Biochemist: The target is a MoaD/ThiS family protein from a Deltaproteobacteria bacterium.

Target sequence: MARVRVKLAGMIERRMVNQVYEEELEKELRLKELFERLDKKGGRSKRYFKQMLKLPIQPVLLINGEQSDLPEALEKVVKDGDEIALLMPMAGG

Starting binder: DDDDDGKSLREMVDDFADFLKLFAEIYKDRNREVAREIEKFIKARGDIKAMARALRELRRAIRKAPPKSRIADVLLASLGWFDDYLRRQRRLD

The structures and binding effects we discuss all come from computation, not measurement.

What does F19S do in the binder's first helix?

Structural biologist: It gives a poorer predicted binder. F19 rests against target A9, G10 and M90, whereas serine only grazes M90 and a few other target residues. The small polar side chain probably leaves that patch uncovered.

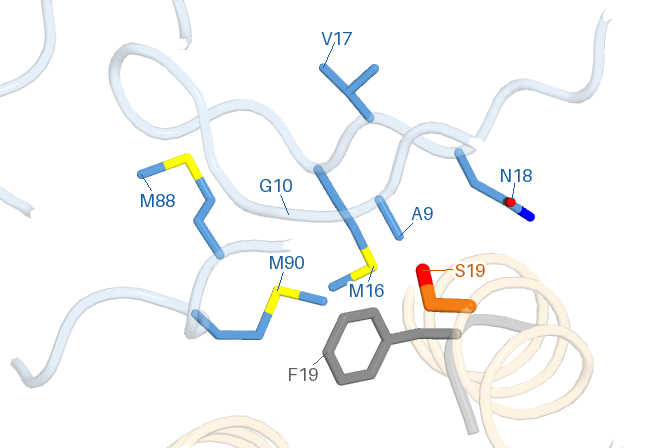
F19S near target A9, G10 and M90, with the old side chain gray, the new one orange and target residues blue. Only one of the repeated predictions is pictured each time, with dashes for its possible hydrogen bonds; the text goes by what most predictions agree on, which may be fewer bonds.

Biochemist: What about V74Y+W81Y in the fourth helix?

Structural biologist: The pair is predicted to bind worse. V74 contacts target V60 and P89, and W81 covers target M11, M16, M90 and A91. The variant cannot be placed reliably, and neither substitution can be singled out.

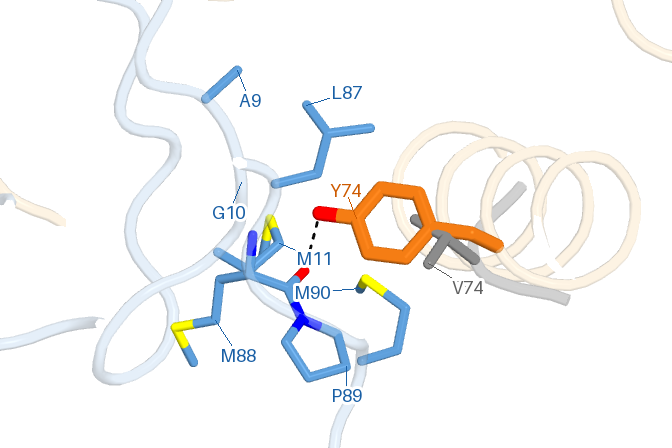
V74Y beside target L87, M88, P89 and M90.

Biochemist: And D5E, in the binder's N-terminal loop?

Structural biologist: It is a better predicted binder and becomes the reference, the design we build on and compare against. D5 brushes target R14 and R15, while E5 makes no lasting contact. The benefit may be indirect: binder D4 now meets target R15 and hydrogen-bonds to the target's M16 backbone.

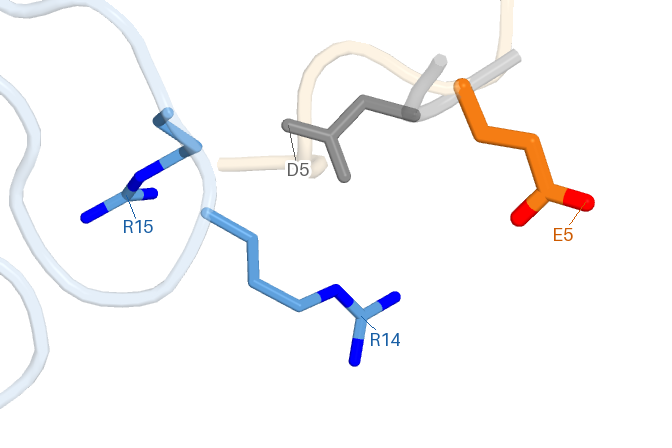
D5E near target R14 and R15.

Biochemist: How does M12L+F19L fare?

Structural biologist: It is far less likely to bind, by the model. In the reference's first helix, M12 touches target M16, and F19 lies on target A9 and M90. Both positions stay hydrophobic, but with no dependable bound structure, the cause is unclear.

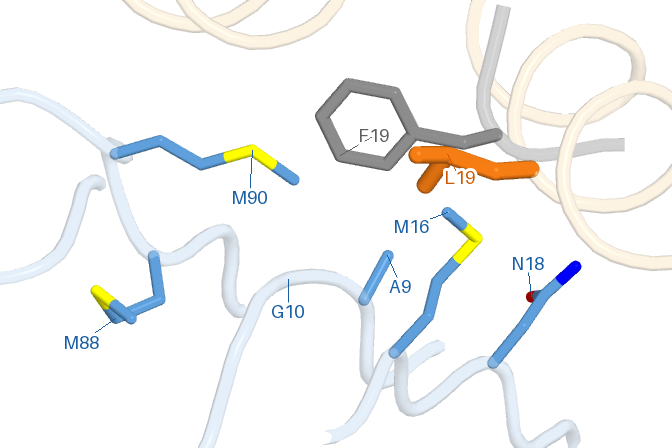
F19L near target A9, G10 and M90.

Biochemist: What happens with F23V, further along that helix?

Structural biologist: It is predicted to destabilize the complex. F23 leans on target L87, while valine finds no consistent partner, probably because it is too short.

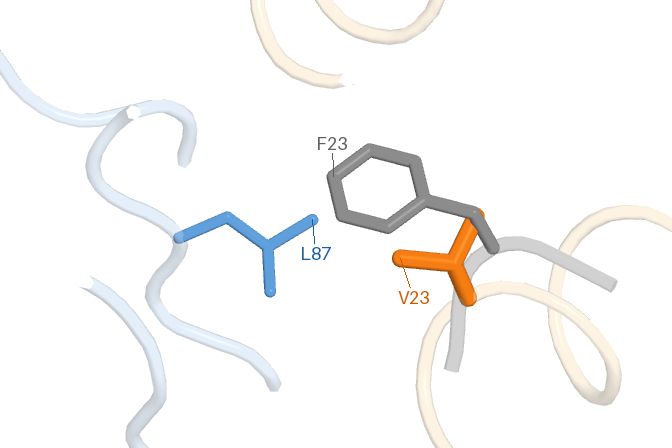
F23V beside target L87.

Biochemist: And F23M?

Structural biologist: That is predicted to bind better, and it joins D5E in the reference. Methionine only skims target L87, but binder I26 now reaches that leucine, and binder D18 meets target N18. A long, flexible chain may let its neighbors settle while keeping some reach that valine lacks.

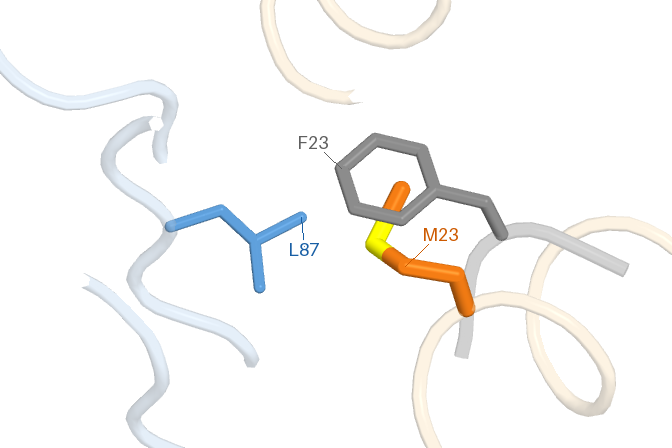
F23M beside target L87.

Biochemist: What does I26V do, a turn further on?

Structural biologist: Predicted binding is worse. I26 spans target L62 and L87, but valine retains only L62, and binder V74 loses target M88. Isoleucine's extra carbon seems to help bridge the two leucines.

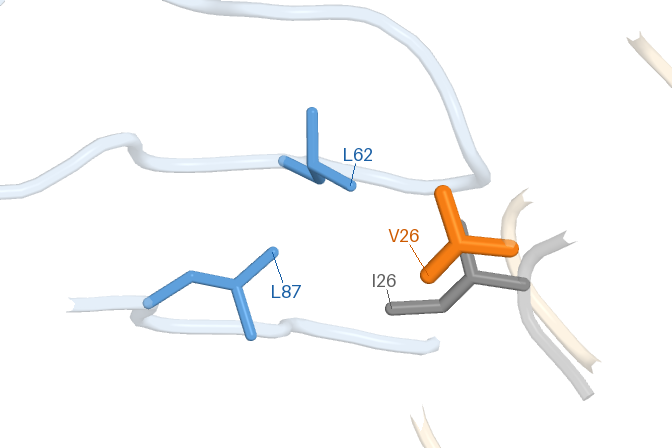
I26V with target L62 and L87.

Biochemist: How about I71M in the fourth helix?

Structural biologist: It is a much poorer predicted binder. The side chain switches from target L62 to L87, which gains contact with binder M23 but loses binder I26. The longer methionine may disturb how the two helices share these hydrophobic strand residues.

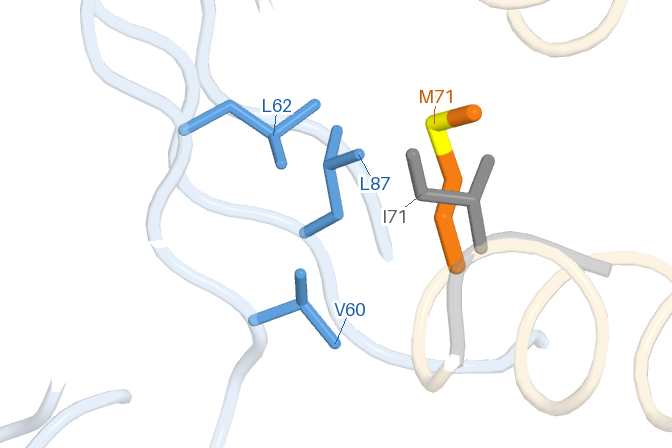
I71M among target V60, L62 and L87.

Biochemist: What if F19Y adds a hydroxyl to the ring?

Structural biologist: The variant is less likely to bind, by the model. Tyrosine still covers target A9 and M90 and adds a hydrogen bond to the target's M88 backbone, but binder I26 loses target L87. The new bond may not repay the cost of burying a polar group and shifting the packing.

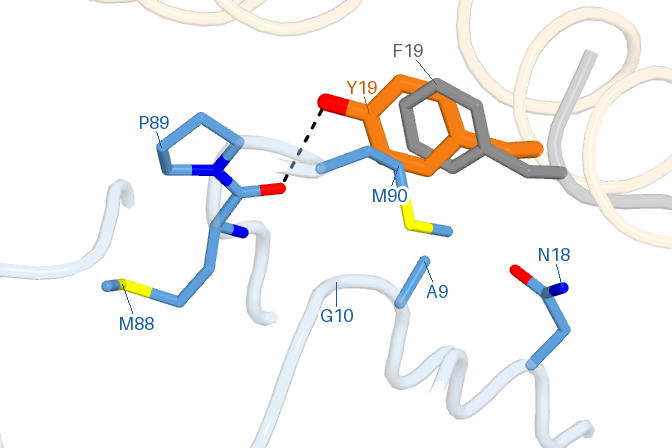
F19Y near target A9, M88 and M90.

Biochemist: What comes of W81I?

Structural biologist: It is predicted to destabilize the complex greatly. Tryptophan spreads across three target methionines, M11, M16 and M90, plus A91, and such pliable, sulfur-bearing chains generally suit a broad aromatic face. Isoleucine presumably cannot span them, though the variant has no reliable placement to confirm this.

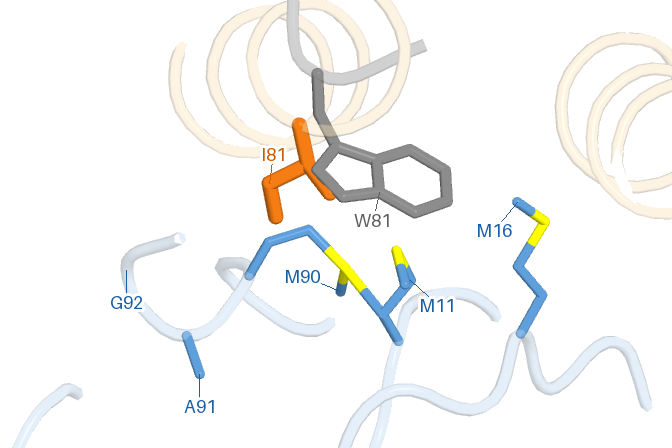
W81I among target M11, M16, M90 and A91.

Biochemist: And W81V?

Structural biologist: This too is predicted to bind far worse, and its position on the target is uncertain. Valine is smaller still, which suggests that hydrophobicity alone cannot replace tryptophan's surface.

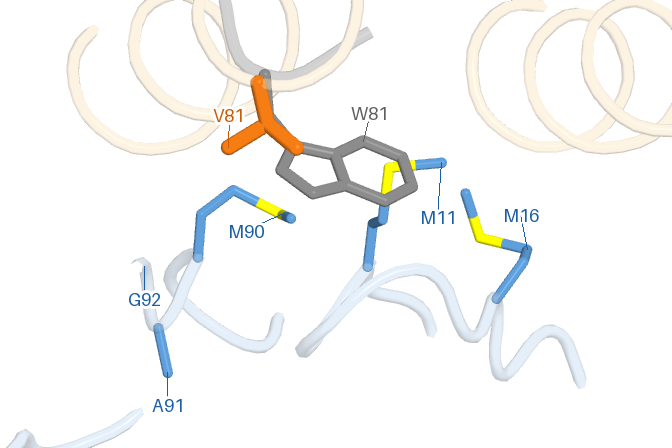
W81V among target M11, M16, M90 and A91.

Biochemist: Back in the first helix, what about F19V?

Structural biologist: It is a far poorer predicted binder. The side chain leaves target A9 and M90 for M16 and N18. Binder M12 also loses target M16, binder W81 loses target A91, and binder D15 loses its backbone hydrogen bond to target N18. The phenyl ring may help seat this whole region.

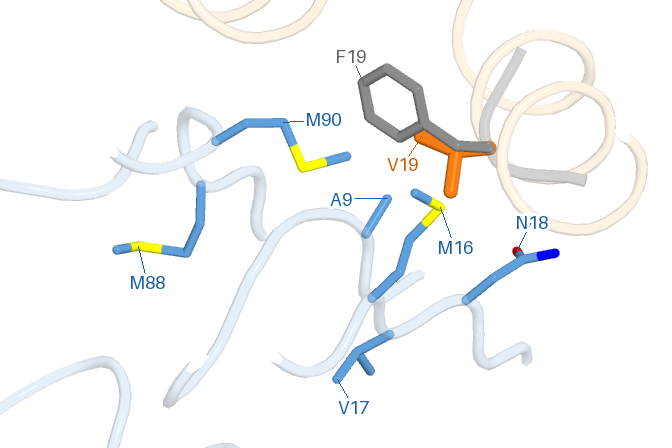
F19V near target A9, M16, N18 and M90.

Biochemist: How does M23V+W81F do?

Structural biologist: By the model, it is much less likely to bind. V23 gives up methionine's light touch on target L87, and binder I26 loses that leucine too. F81 keeps target M11, M90 and A91 but misses M16. Either smaller side chain, or both, could be responsible.

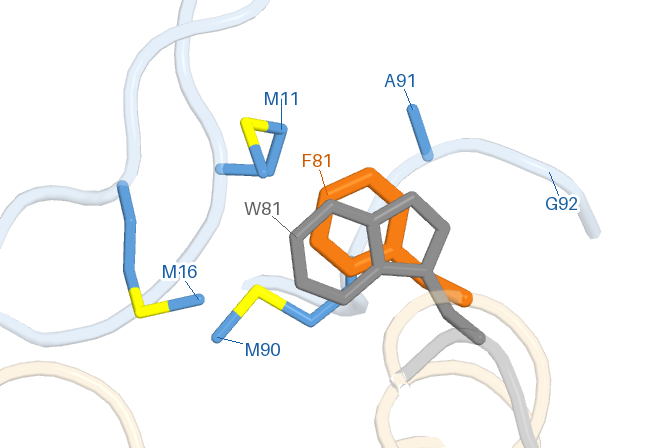
W81F with target M11, M16, M90 and A91.

Biochemist: What is the effect of M12F?

Structural biologist: Predicted binding is far worse. Methionine contacts target M16, whereas phenylalanine lies against target M11. Further along, binder D18 loses target N18 and binder I26 loses target L87, so the rigid ring may nudge the first helix out of position.

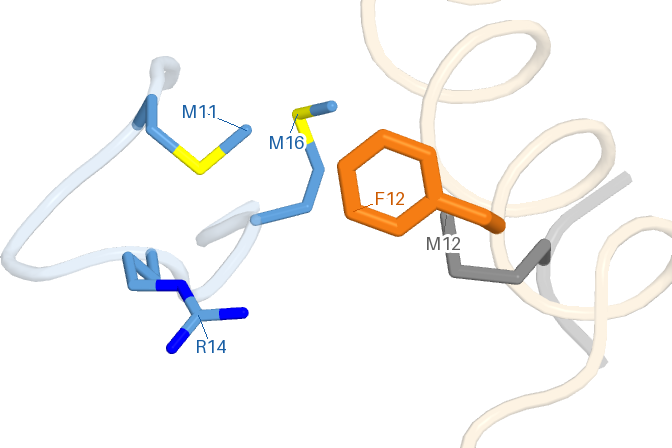
M12F near target M11, R14 and M16.

Biochemist: And D4Y, in the N-terminal loop?

Structural biologist: It is predicted to stabilize the complex and enters the reference. Tyrosine keeps the backbone-to-backbone hydrogen bond with target R14. It trades aspartate's contact with target R15 and hydrogen bond to target M16 for packing against the target's M11, R14, M16 and G92. Binder D2, K7 and F19 gain contacts too. The ring plausibly extends the cover over the methionine patch.

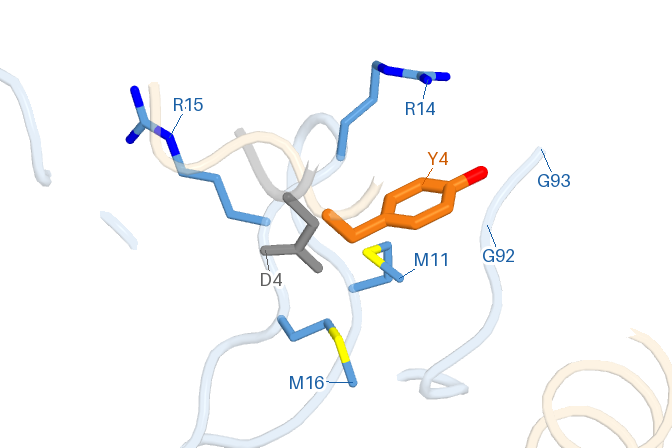
D4Y among target M11, R14, R15, M16 and G92.

Biochemist: What does F19W+E25I do?

Structural biologist: It makes a much poorer predicted binder. W19 retains target A9 and M90 and hydrogen-bonds to the target's M88 backbone, while I25 loses glutamate's faint contact with target K7. In the binder's loop, D3 loses its salt bridge to target R14, and Y4 loses target M16. The larger ring may shift the binder, but E25I could also contribute.

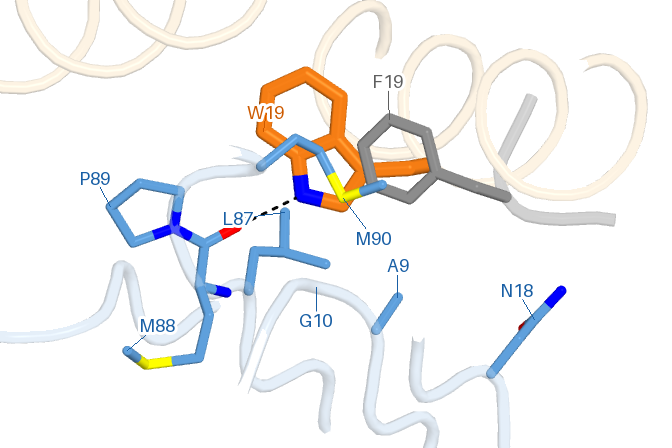
F19W near target A9, M88 and M90.

Biochemist: What about I71L+V74L in the fourth helix?

Structural biologist: This variant is more likely to bind, by the model, and both substitutions are carried forward. L71 stays on target L62, unlike the earlier methionine. L74 keeps valine's contacts with target M88 and P89 and adds V60 and L87, although binder I26 loses target L87 and binder A77 loses target P89. Fuller hydrophobic coverage may explain the gain, but the credit belongs to the pair.

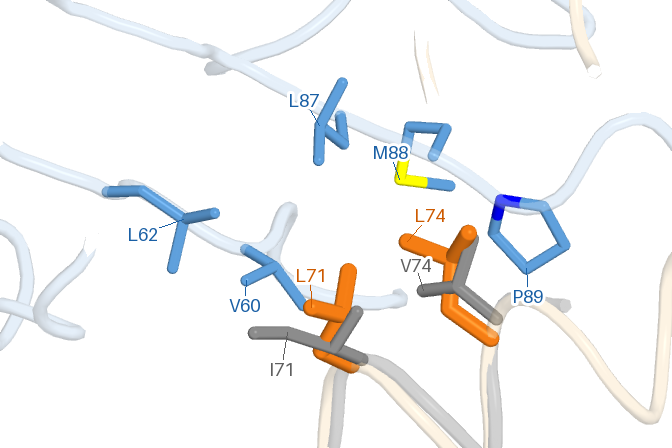
I71L+V74L against target V60, L62, L87, M88 and P89.

Biochemist: How does F16D fare in the first helix?

Structural biologist: It is predicted to bind far worse. F16 sits against target M90, and the variant yields no trustworthy arrangement of the complex. Placing a charge against that nonpolar side chain is probably costly.

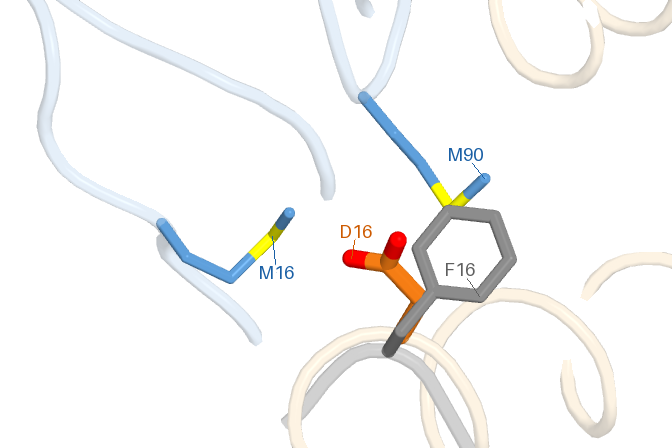
F16D near target M16 and M90.

Biochemist: And E5D+D15G?

Structural biologist: Predicted binding is about unchanged, so the reference stays. Either acid at binder position 5 forms a salt bridge with target R14. G15 keeps the backbone hydrogen bond to target N18 but loses aspartate's packing against target M16, and binder D2, Y4 and K7 also shed contacts. The contacts don't explain why these losses are tolerated.

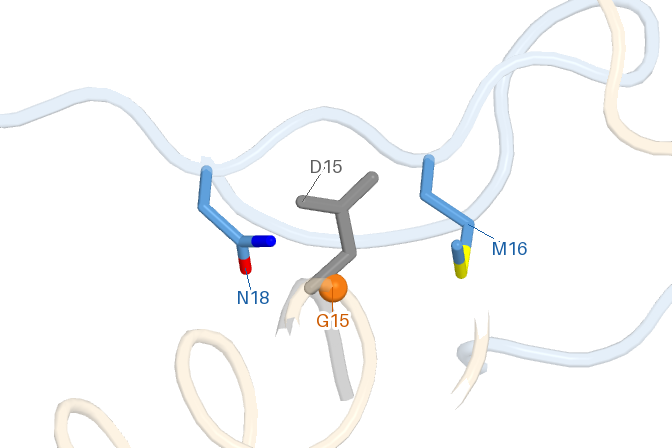
D15G beside target M16 and N18.

Biochemist: Which design is best overall?

Structural biologist: The one carrying D4Y+D5E+F23M+I71L+V74L. It is a far better predicted binder than the starting design, and its interface is modelled with confidence.

Final binder: DDDYEGKSLREMVDDFADFLKLMAEIYKDRNREVAREIEKFIKARGDIKAMARALRELRRAIRKAPPKSRLADLLLASLGWFDDYLRRQRRLD

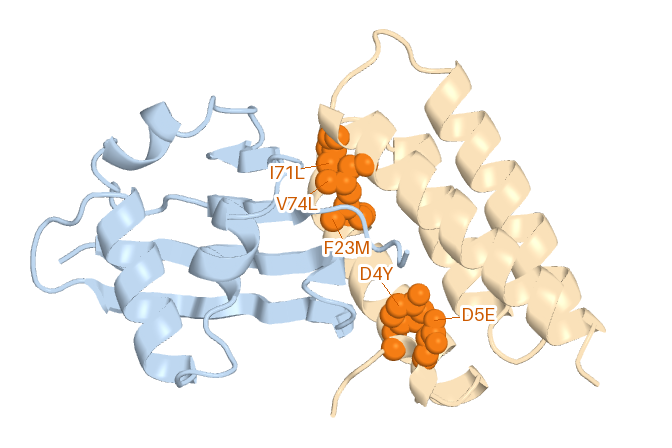
The whole final complex, with the target pale blue, the binder pale orange and side chains that differ from the start as orange spheres.

Biochemist: So what does this target want from a binder?

Structural biologist: The predictions favor closely fitted hydrophobic side chains on two patches. Around target A9, M11, M16 and M90, they favor tryptophan at binder position 81, phenylalanine at 16 and 19, methionine at 12 and tyrosine at 4. Over target V60, L62 and L87, they favor flexible methionine at 23, isoleucine at 26 and leucines together at 71 and 74.

Polar contacts border these patches in the model. Binder D3 and E5 pair with target R14, binder E25 pairs with target R5 and K7, and binder R30, R70 and S78 hydrogen-bond to the target's backbone, though the value of most of these is untested.

The predictions argue against small aliphatic residues at binder position 81, valine at 23 or 26, aspartate at 16, phenylalanine at 12 and methionine at 71. At 19, no replacement tried, smaller or larger, matches phenylalanine, even when it adds a hydrogen bond.